Mutating an antibody Fv against a bacterial PIN family protein

A mostly helical surface that mixes acidic, basic and nonpolar side chains poses an awkward chemical problem. A binder has to cover the greasy parts while repaying every polar group that it strips of water. Here that surface belongs to a bacterial protein annotated as a putative PIN family toxin component of a toxin-antitoxin system. The structures are all computed, so read every effect on binding as a prediction and not a measurement.

Target sequence: MLRIVIDTNIWIRALLGGKVTLPVLRAWQTGKFQVVVSQPLLDELDKVWQRPRLKNRINAEHAVILLEQLNWRGIMVEPTTIPPRCRDPKDHPD

Starting Fv: VH: EVQLQQSGAELVKPGASVKLSCKASGYTFTNYFIHWVKQRPGQGLEWIGLIYPRSGIEYYNEKFKTRATLTVDKSSSTAYMQLSSLTSEDSAVYYCARGHLDEDRSLFDVWGTGTTVTVSS VL: QIVLTQSPALMAASPGEKVTITCSVSSSGVDSYFHWYQQKSETSPKPWIYGASNLASGVPIRFSGSGSGTSYSLTISSLEAEDAATYYCQQTFSGPFTFGGGTKLEIK

Predicted complex (target, then binder):
């Protein structure tokens, strides 16, 4: 099963309903891949979505559900063991 | 059938705390949000915050964040709100309400019976 | 936070009249995260219209909801005595969730 790290700004864009990020969220929700999380990442997401400019654009139930799903369905690791977000750079053409 | 039964009226002194209860029946308590709403006499409705009973995660209106505490007891299907440092401005009817995730619209589809809190010196 | 402004705050109308209550929203994008509640004296609010235009269970068909963007309305095509109540609009688009100030509808 593919394991990936998704940073805070991608989760925020999904909560805002962005076109690029919604398919990724739905693929995770349908079990296409596993998400790796850490407590610092979850704490950052919780803080960032509540910033004044963002919380006025985010549904609080959706944010709470996302945090709950990440806690229950995410693979918790220590920060020094988080796998890379992207594949090997050699897989990317110039 | 789906019901939110709230605790009885409270008469309290300024500076005290109060803990209100909201007992759910007729549905799976852990599957729906519980919201709390304040209504002062002759005034509109004000959202206090929410709690998700499955996880216990809560989120507050900033206006209430320092004085309100939302909790749940899953074994009794009961939600609680504690409000501290009470003033006369806190005299109101307090409702709990169930959040409805019908296609993520967050409708408050079931409301509790309301608890009247009176803060008097 | 998103501010909802209801108009009028108080109105009276005769049985059989058409009644329209409006709710102005301070920012666009609310759309289907917009709801109306009915509250009668000494009772809890009830869901009345959800998603701007869908009647809640048990609501008479003389009620309708419309609007988008920043302007929404609740209409009663022919007022009946039992419709006397206070009506509140609500947005659940973003936190904090907010309500309008209410419109008290009385029967002449």
């Amino acid at each position: 099963m593919l394991r990936i790290v998704i940073d805070t700004n991608i989760w925020i864009r999904a909560l805002l309903g962005g076109k690029v990020t919604l398919p990724v969220l739905r693929a995770w929700q349908t079990g296409k891949f596993q998400v790796v999380v850490s407590q610092p990442l979850l704490d950052e997401l919780d803080k960032v979505w509540q910033r004044p400019r963002l919380k006025n654009r985010i549904n609080a139930e959706h944010a709470v559900i996302l945090l709950e799903q990440l806690n229950w369905r995410g693979i918790m690791v220590e920060p020094t063991t988080i796998p890379p977000r992207c594949r090997d750079p050699k897989d990317h053409p110039d | 059938e789906v019901q939110l039964q709230q605790s009885g009226a409270e008469l309290v002194k300024p500076g005290a705390s109060v803990k209100l209860s909201c007992k759910a029946s007729g549905y799976t308590f852990t599957n729906y949000f519980i919201h709390w709403v304040k209504q002062r006499p002759g005034q509109g409705l004000e959202w206090i915050g929410l709690i998700y009973p499955r996880s216990g995660i809560e989120y507050y209106n900033e206006k209430f964040k320092t004085r309100a505490t939302l909790t749940v007891d899953k074994s009794s299907s009961t939600a609680y709100m504690q409000l501290s440092s009470l003033t006369s401005e806190d005299s109101a009817v307090y409702y709990c309400a169930r959040g409805h995730l019908d296609e993520d619209r967050s409708l408050f589809d079931v409301w509790g019976t309301g608890t009247t809190v009176t803060v008097s010196s | 936070q998103i501010v909802l402004t209801q108009s009028p705050a108080l109105m009276a109308a005769s049985p059989g009249e058409k009644v329209t209550i409006t709710c102005s929203v301070s920012s666009s994008g609310v759309d289907s995260y917009f709801h109306w509640y009915q509250q009668k004296s000494e009772t809890s609010p009830k869901p009345w219209i959800y998603g701007a235009s869908n009647l809640a269970s048990g609501v008479p068909i003389r009620f309708s909801g419309s609007g988008s963007g920043t302007s929404y309305s609740l209409t009663i095509s022919s007022l009946e005595a039992e419709d006397a109540a206070t009506y509140y609009c609500q947005q659940t688009f973003s936190g904090p969730f907010t309500f309008g100030g209410g419109t008290k509808l009385e029967i002449k």

Binder residues are labeled VH or VL, and numbering runs sequentially along each chain, without an antibody scheme. Each design is made from the best so far, the incumbent, and compared with it. The first incumbent is the starting Fv, which has no reliable placement on the target.

Design 1. VH R54Y trades a positive charge in CDR-H2 for an aromatic ring, at a position with no assignable contacts yet. The variant is predicted to underperform the incumbent and is dropped. Its placement is just as uncertain, so no contact explains the loss.

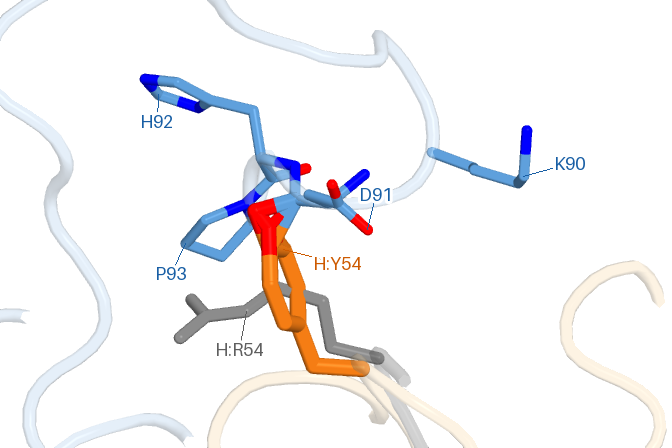
VH R54Y with target K90, D91, H92 and P93, showing the old side chain in gray, the new one in orange and target residues in blue. Dashes in these pictures mark polar contacts in a single prediction; the text follows the consensus of the predictions, so the two can differ.

Design 2. VH L50D puts a carboxylate in place of a CDR-H2 leucine whose partners are also unknown. All told, the variant is predicted to bind more weakly, and leucine stays. There is still no trustworthy complex, though a charge is generally costly where a side chain is sheltered from water.

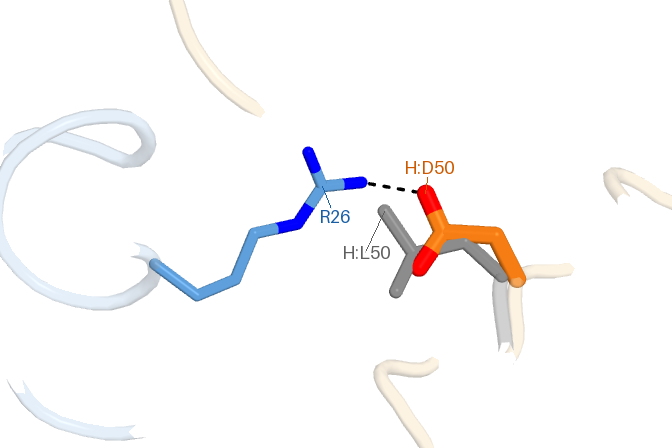
VH L50D with target R26.

Design 3. VH Y59M replaces a CDR-H2 tyrosine, again without known contacts, with a flexible thioether. Against the target, this form is predicted to perform worse than the incumbent, so it is discarded. The binding mode remains unresolved and offers no explanation.

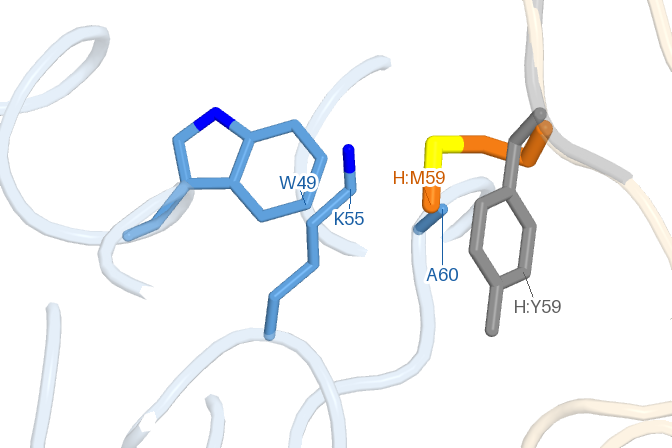
VH Y59M with target W49, K55 and A60.

Design 4. VL G95S adds a small hydroxyl side chain in CDR-L3, where the glycine has no established partner. The variant is expected to gain affinity and becomes the incumbent. A well-defined complex now appears: VL S95 pairs backbone to backbone with target I58 and also hydrogen bonds to the main chain of target I58 and A60. Serine probably helps both by supplying a hydroxyl and by making the loop less flexible.

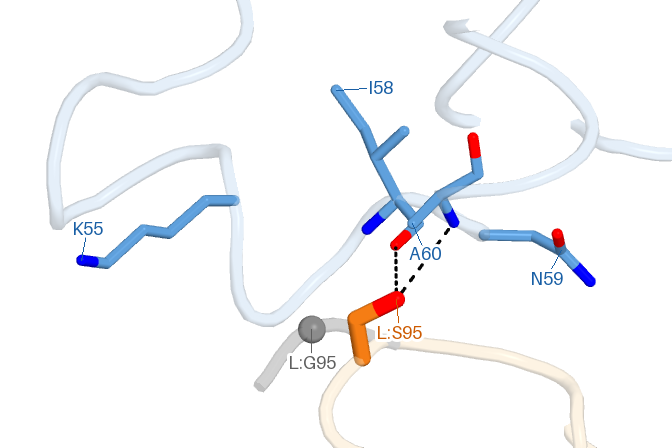
VL G95S with target K55, I58, N59 and A60.

Design 5. VH L50R introduces a long, positive side chain where leucine now rests against target A60 and E61. The result is predicted to be a far looser binder than the incumbent and is rejected. The complex loses its definition. Despite the nearby glutamate, arginine may be too large and too polar for this space, and the aspartate in design 2 also suggests that charge is unwelcome.

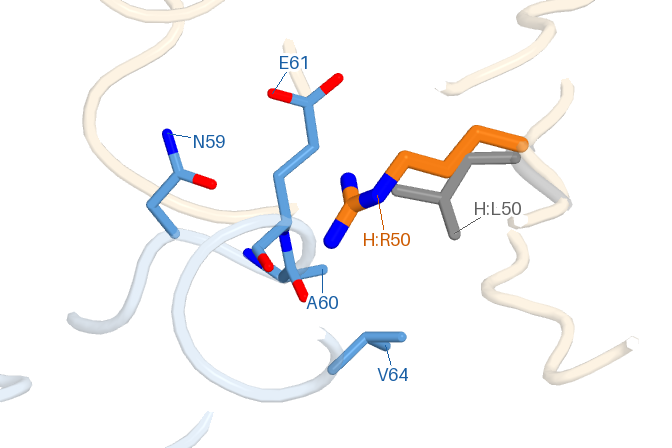
VH L50R with target N59, A60, E61 and V64.

Design 6. VL F93Y adds a hydroxyl to a CDR-L3 residue whose backbone hydrogen bonds to that of target N59. The variant is predicted to bind about as well, so the incumbent keeps its place. The backbone bond survives, and VL S94 gains contact with target N56. A main-chain interaction is plausibly indifferent to so small a change at the tip of the ring.

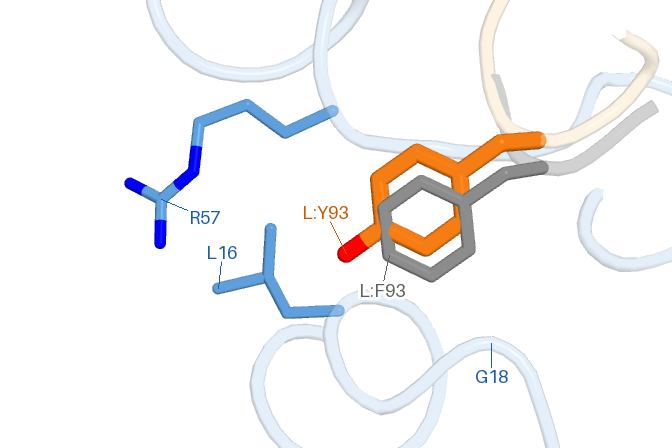
VL F93Y with target L16, G18 and R57.

Design 7. VH Y52L shrinks a CDR-H2 side chain that lies across target V64, I65 and E68. In the prediction it matches the incumbent, and it is not carried forward. Leucine keeps target V64 and E68 but gives up I65, while VL F97 picks up target E61. Nonpolar coverage of this helix face seems to matter more than the ring itself.

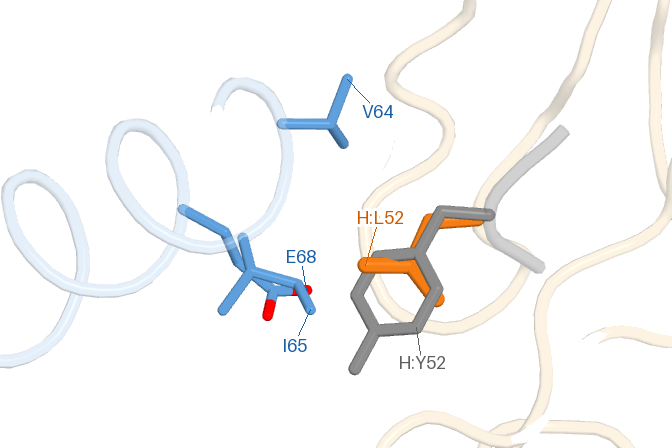
VH Y52L with target V64, I65 and E68.

Design 8. VH Y52D and VL F93D turn both aromatics into aspartates, the first covering target V64, I65 and E68 and the second backbone-bonded to target N59. All told, the variant is predicted to bind far more weakly, and neither mutation is kept. It has no dependable placement. VH D52 would uncover nonpolar surface and bring negative charge toward target E68, but the two mutations cannot be judged separately.

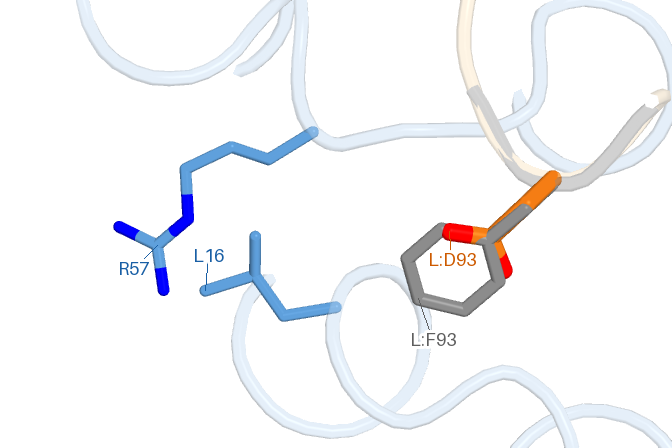
VL F93D with target L16 and R57.

Design 9. VH D102W puts a large indole in CDR-H3, replacing an aspartate that makes no consistent target contact. This form is predicted to perform much worse than the incumbent and is dropped. The docking becomes uncertain, which lost contacts cannot explain. Perhaps the aspartate supports the loop's shape, or tryptophan does not fit.

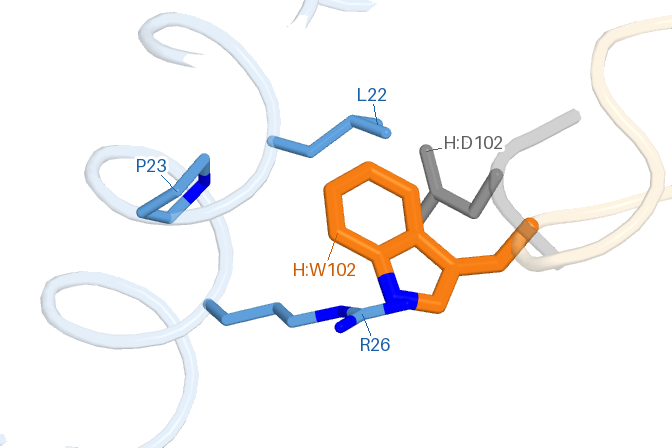
VH D102W with target L22, P23 and R26.

Design 10. VL F97N substitutes a small amide for the CDR-L3 phenylalanine that leans on target N59. The variant is expected to lose a great deal of affinity, so phenylalanine stays. No reliable complex remains. A ring at this position usually also packs between VH and VL, so asparagine may weaken the floor of the binding site as well as the direct contact.

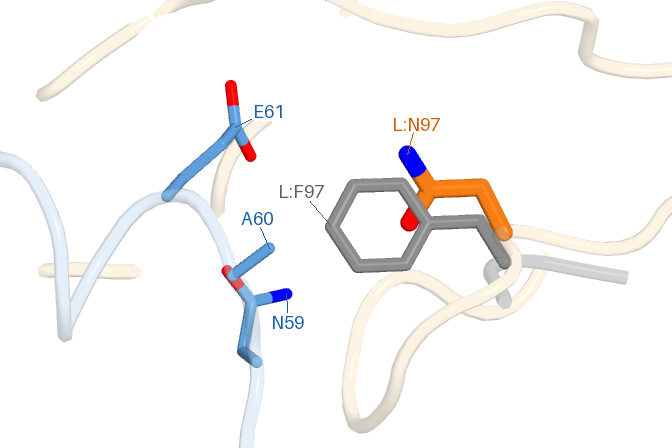
VL F97N with target N59, A60 and E61.

Design 11. VH F33H and VH S55H introduce histidines in CDR-H1 and CDR-H2. The phenylalanine covers target E61, V64 and I65, while the serine only grazes target E68. The pair is predicted to give a much looser binder and is set aside. The binding mode is no longer clear. A smaller, polar ring over valine and isoleucine is a reasonable suspect, though crowding at VH position 55 could also contribute.

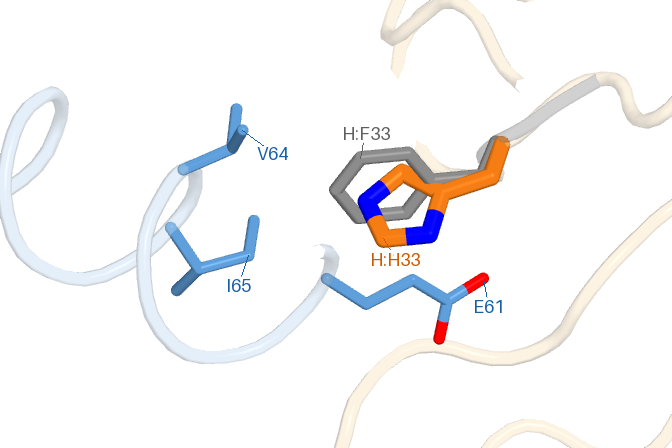
VH F33H with target E61, V64 and I65.

Design 12. VH I57R lengthens and charges a CDR-H2 side chain that sits against target V64. The variant is predicted to bind far better and takes over as the incumbent. VH R57 keeps the V64 contact and adds a salt bridge to target D46. Arginine likely suits this spot because its aliphatic stem can do the isoleucine's job while its guanidinium reaches a carboxylate farther away.

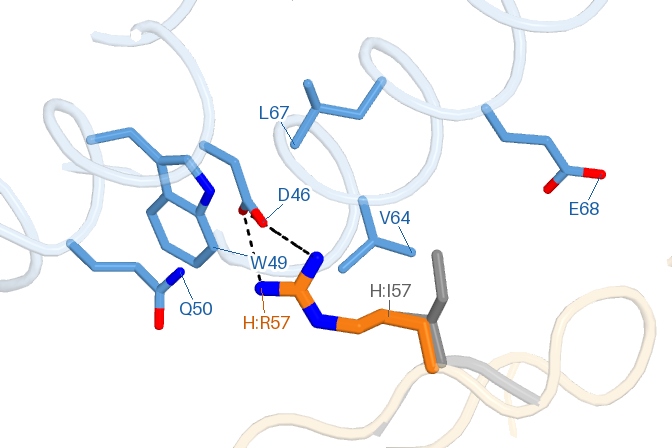
VH I57R with target D46, W49, Q50, V64, L67 and E68.

Design 13. VH G99S and VL P96D change CDR-H3 and CDR-L3, where the glycine just brushes target E61 and the proline just brushes target N56. Together they are predicted to outperform the incumbent, and both are carried forward. VH S99 hydrogen bonds to target E61, while VL D96 stays marginal. VH L101 gains a backbone hydrogen bond to target E61 and contact with target H62, and VL Q1 gains a backbone hydrogen bond to target N56. Meanwhile VH H35 loses its packing against target E61, and VH L50 eases away from target A60 and E61. Better hydrogen bonding around the glutamate is a plausible cause, but neither mutation is tested alone.

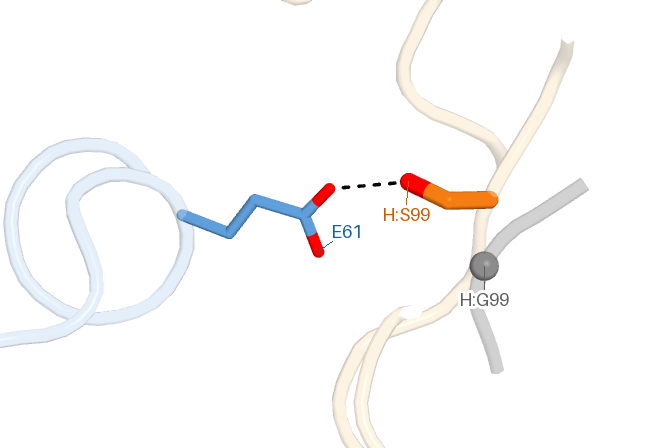
VH G99S with target E61.

Design 14. VH L50S shortens a leucine now only lightly touching target A60 and E61, and VL S94R enlarges a CDR-L3 serine that contacts target N56. All told, the variant is predicted to bind far more weakly, and the incumbent stands. The complex becomes ill-defined. Serine could leave a cavity, and arginine could be repelled by target K55 and R57, so either or both may be responsible.

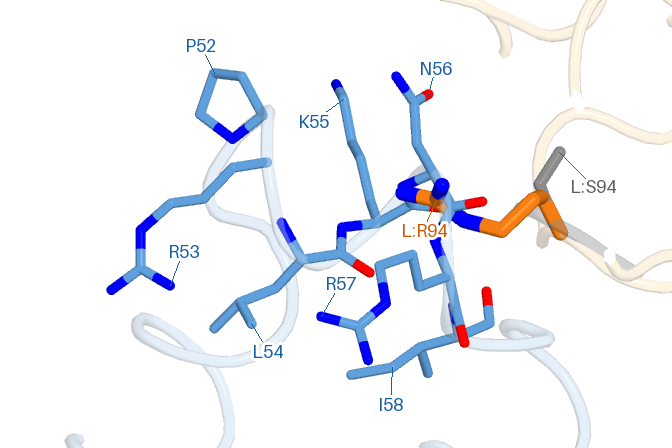
VL S94R with the target stretch from P52 to I58.

Design 15. VH H35D places an acid in CDR-H1, where histidine hydrogen bonds to target E61. This form is predicted to perform worse than the incumbent and is not adopted. VH D35 sits close to the like-charged glutamate, and VL S95 and VL F97 lose their packing against target A60. VH L50 regains target E61 and VH Y59 hydrogen bonds to target K55, but these gains apparently cannot offset exchanging a hydrogen bond for repulsion.

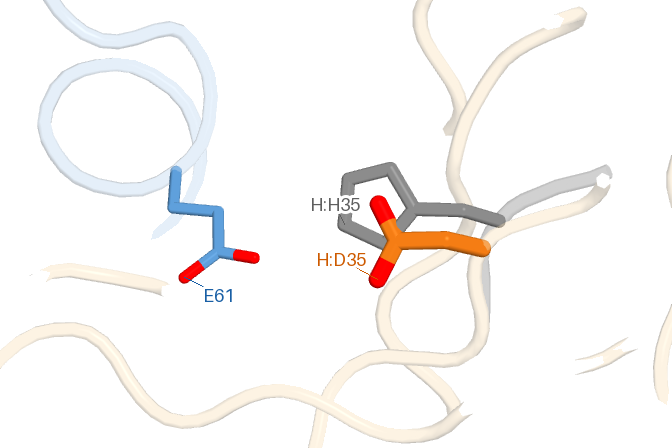
VH H35D with target E61.

Design 16. VH L50Q offers a neutral amide of roughly similar size in place of the leucine that skims target A60 and E61. The variant is expected to lose much of its affinity and is discarded. It cannot be placed with confidence. Every replacement tried here is more polar than leucine, so the position probably needs nonpolar filling, perhaps to support neighboring binder residues, however light its own target contact.

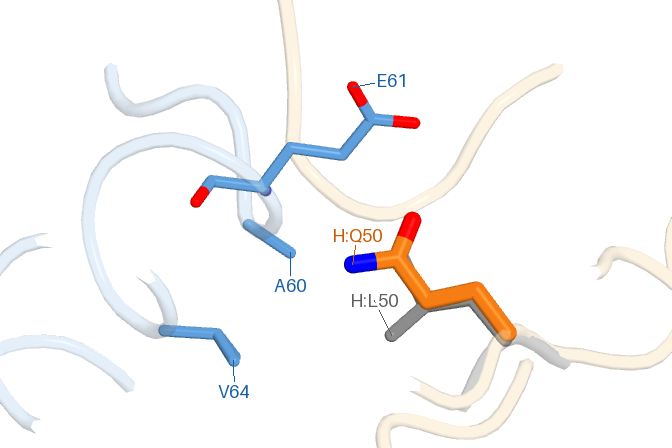
VH L50Q with target A60, E61 and V64.

Design 17. VH L101N makes a similar-sized polar swap in CDR-H3, where leucine nestles against target E61, H62 and I65 and hydrogen bonds to E61 through its backbone. It is predicted to be a far looser binder, and leucine is retained. A settled complex is again missing. Asparagine could in principle keep the backbone bond, so the likelier loss is nonpolar packing.

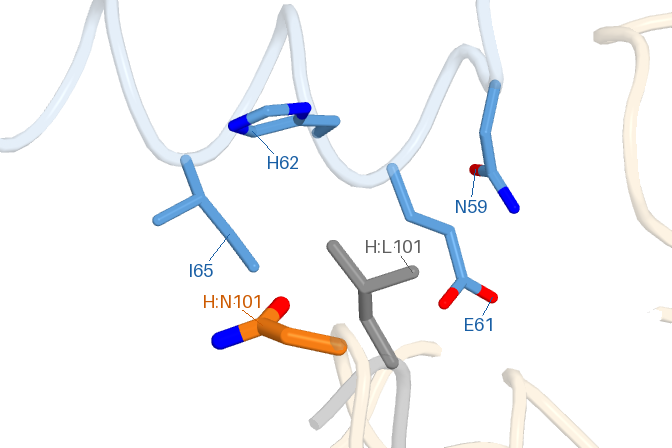
VH L101N with target N59, E61, H62 and I65.

The overall best is design 13, which carries VH I57R, VH G99S, VL G95S and VL P96D. It has a confidently modeled interface and is predicted to bind far better than the starting Fv.

Final Fv: VH: EVQLQQSGAELVKPGASVKLSCKASGYTFTNYFIHWVKQRPGQGLEWIGLIYPRSGREYYNEKFKTRATLTVDKSSSTAYMQLSSLTSEDSAVYYCARSHLDEDRSLFDVWGTGTTVTVSS VL: QIVLTQSPALMAASPGEKVTITCSVSSSGVDSYFHWYQQKSETSPKPWIYGASNLASGVPIRFSGSGSGTSYSLTISSLEAEDAATYYCQQTFSSDFTFGGGTKLEIK

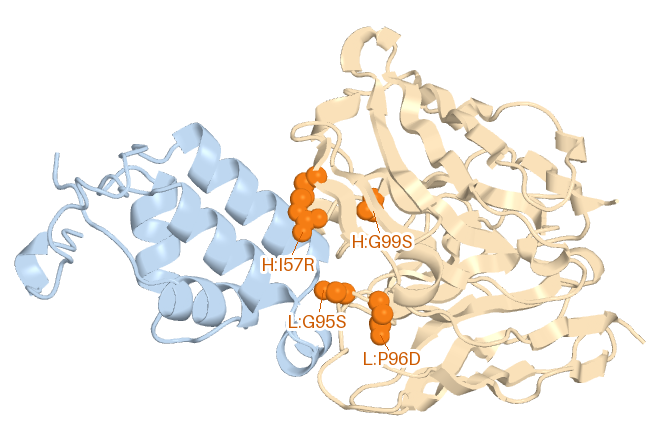
The whole final complex, with the target in pale blue, the binder in pale orange and side chains that differ from the start as orange spheres.

So what does this target want? The predictions favor main-chain recognition of its I58 to A60 stretch by CDR-L3, with serine at VL 95, backbone bonds from VL T92 and VL F93 to target N59, and the VL F97 ring over target N59 and A60. Along the adjoining helix, they favor neutral hydrogen bond donors around target E61, supplied by VH H35, VH S99, VH S106 and the VH L101 backbone. Target V64 and I65 suit nonpolar cover from VH F33, VH L101 and VH Y52, where leucine also serves.

Charge is favored where it reaches a partner, as VH R57 does with target D46 and framework VH E62 does with target K55. The predictions argue against an acid beside target E61, polar replacements for VH L50, VH L101 or VL F97, and tryptophan at VH 102. A residue with little direct target contact is not necessarily free to change.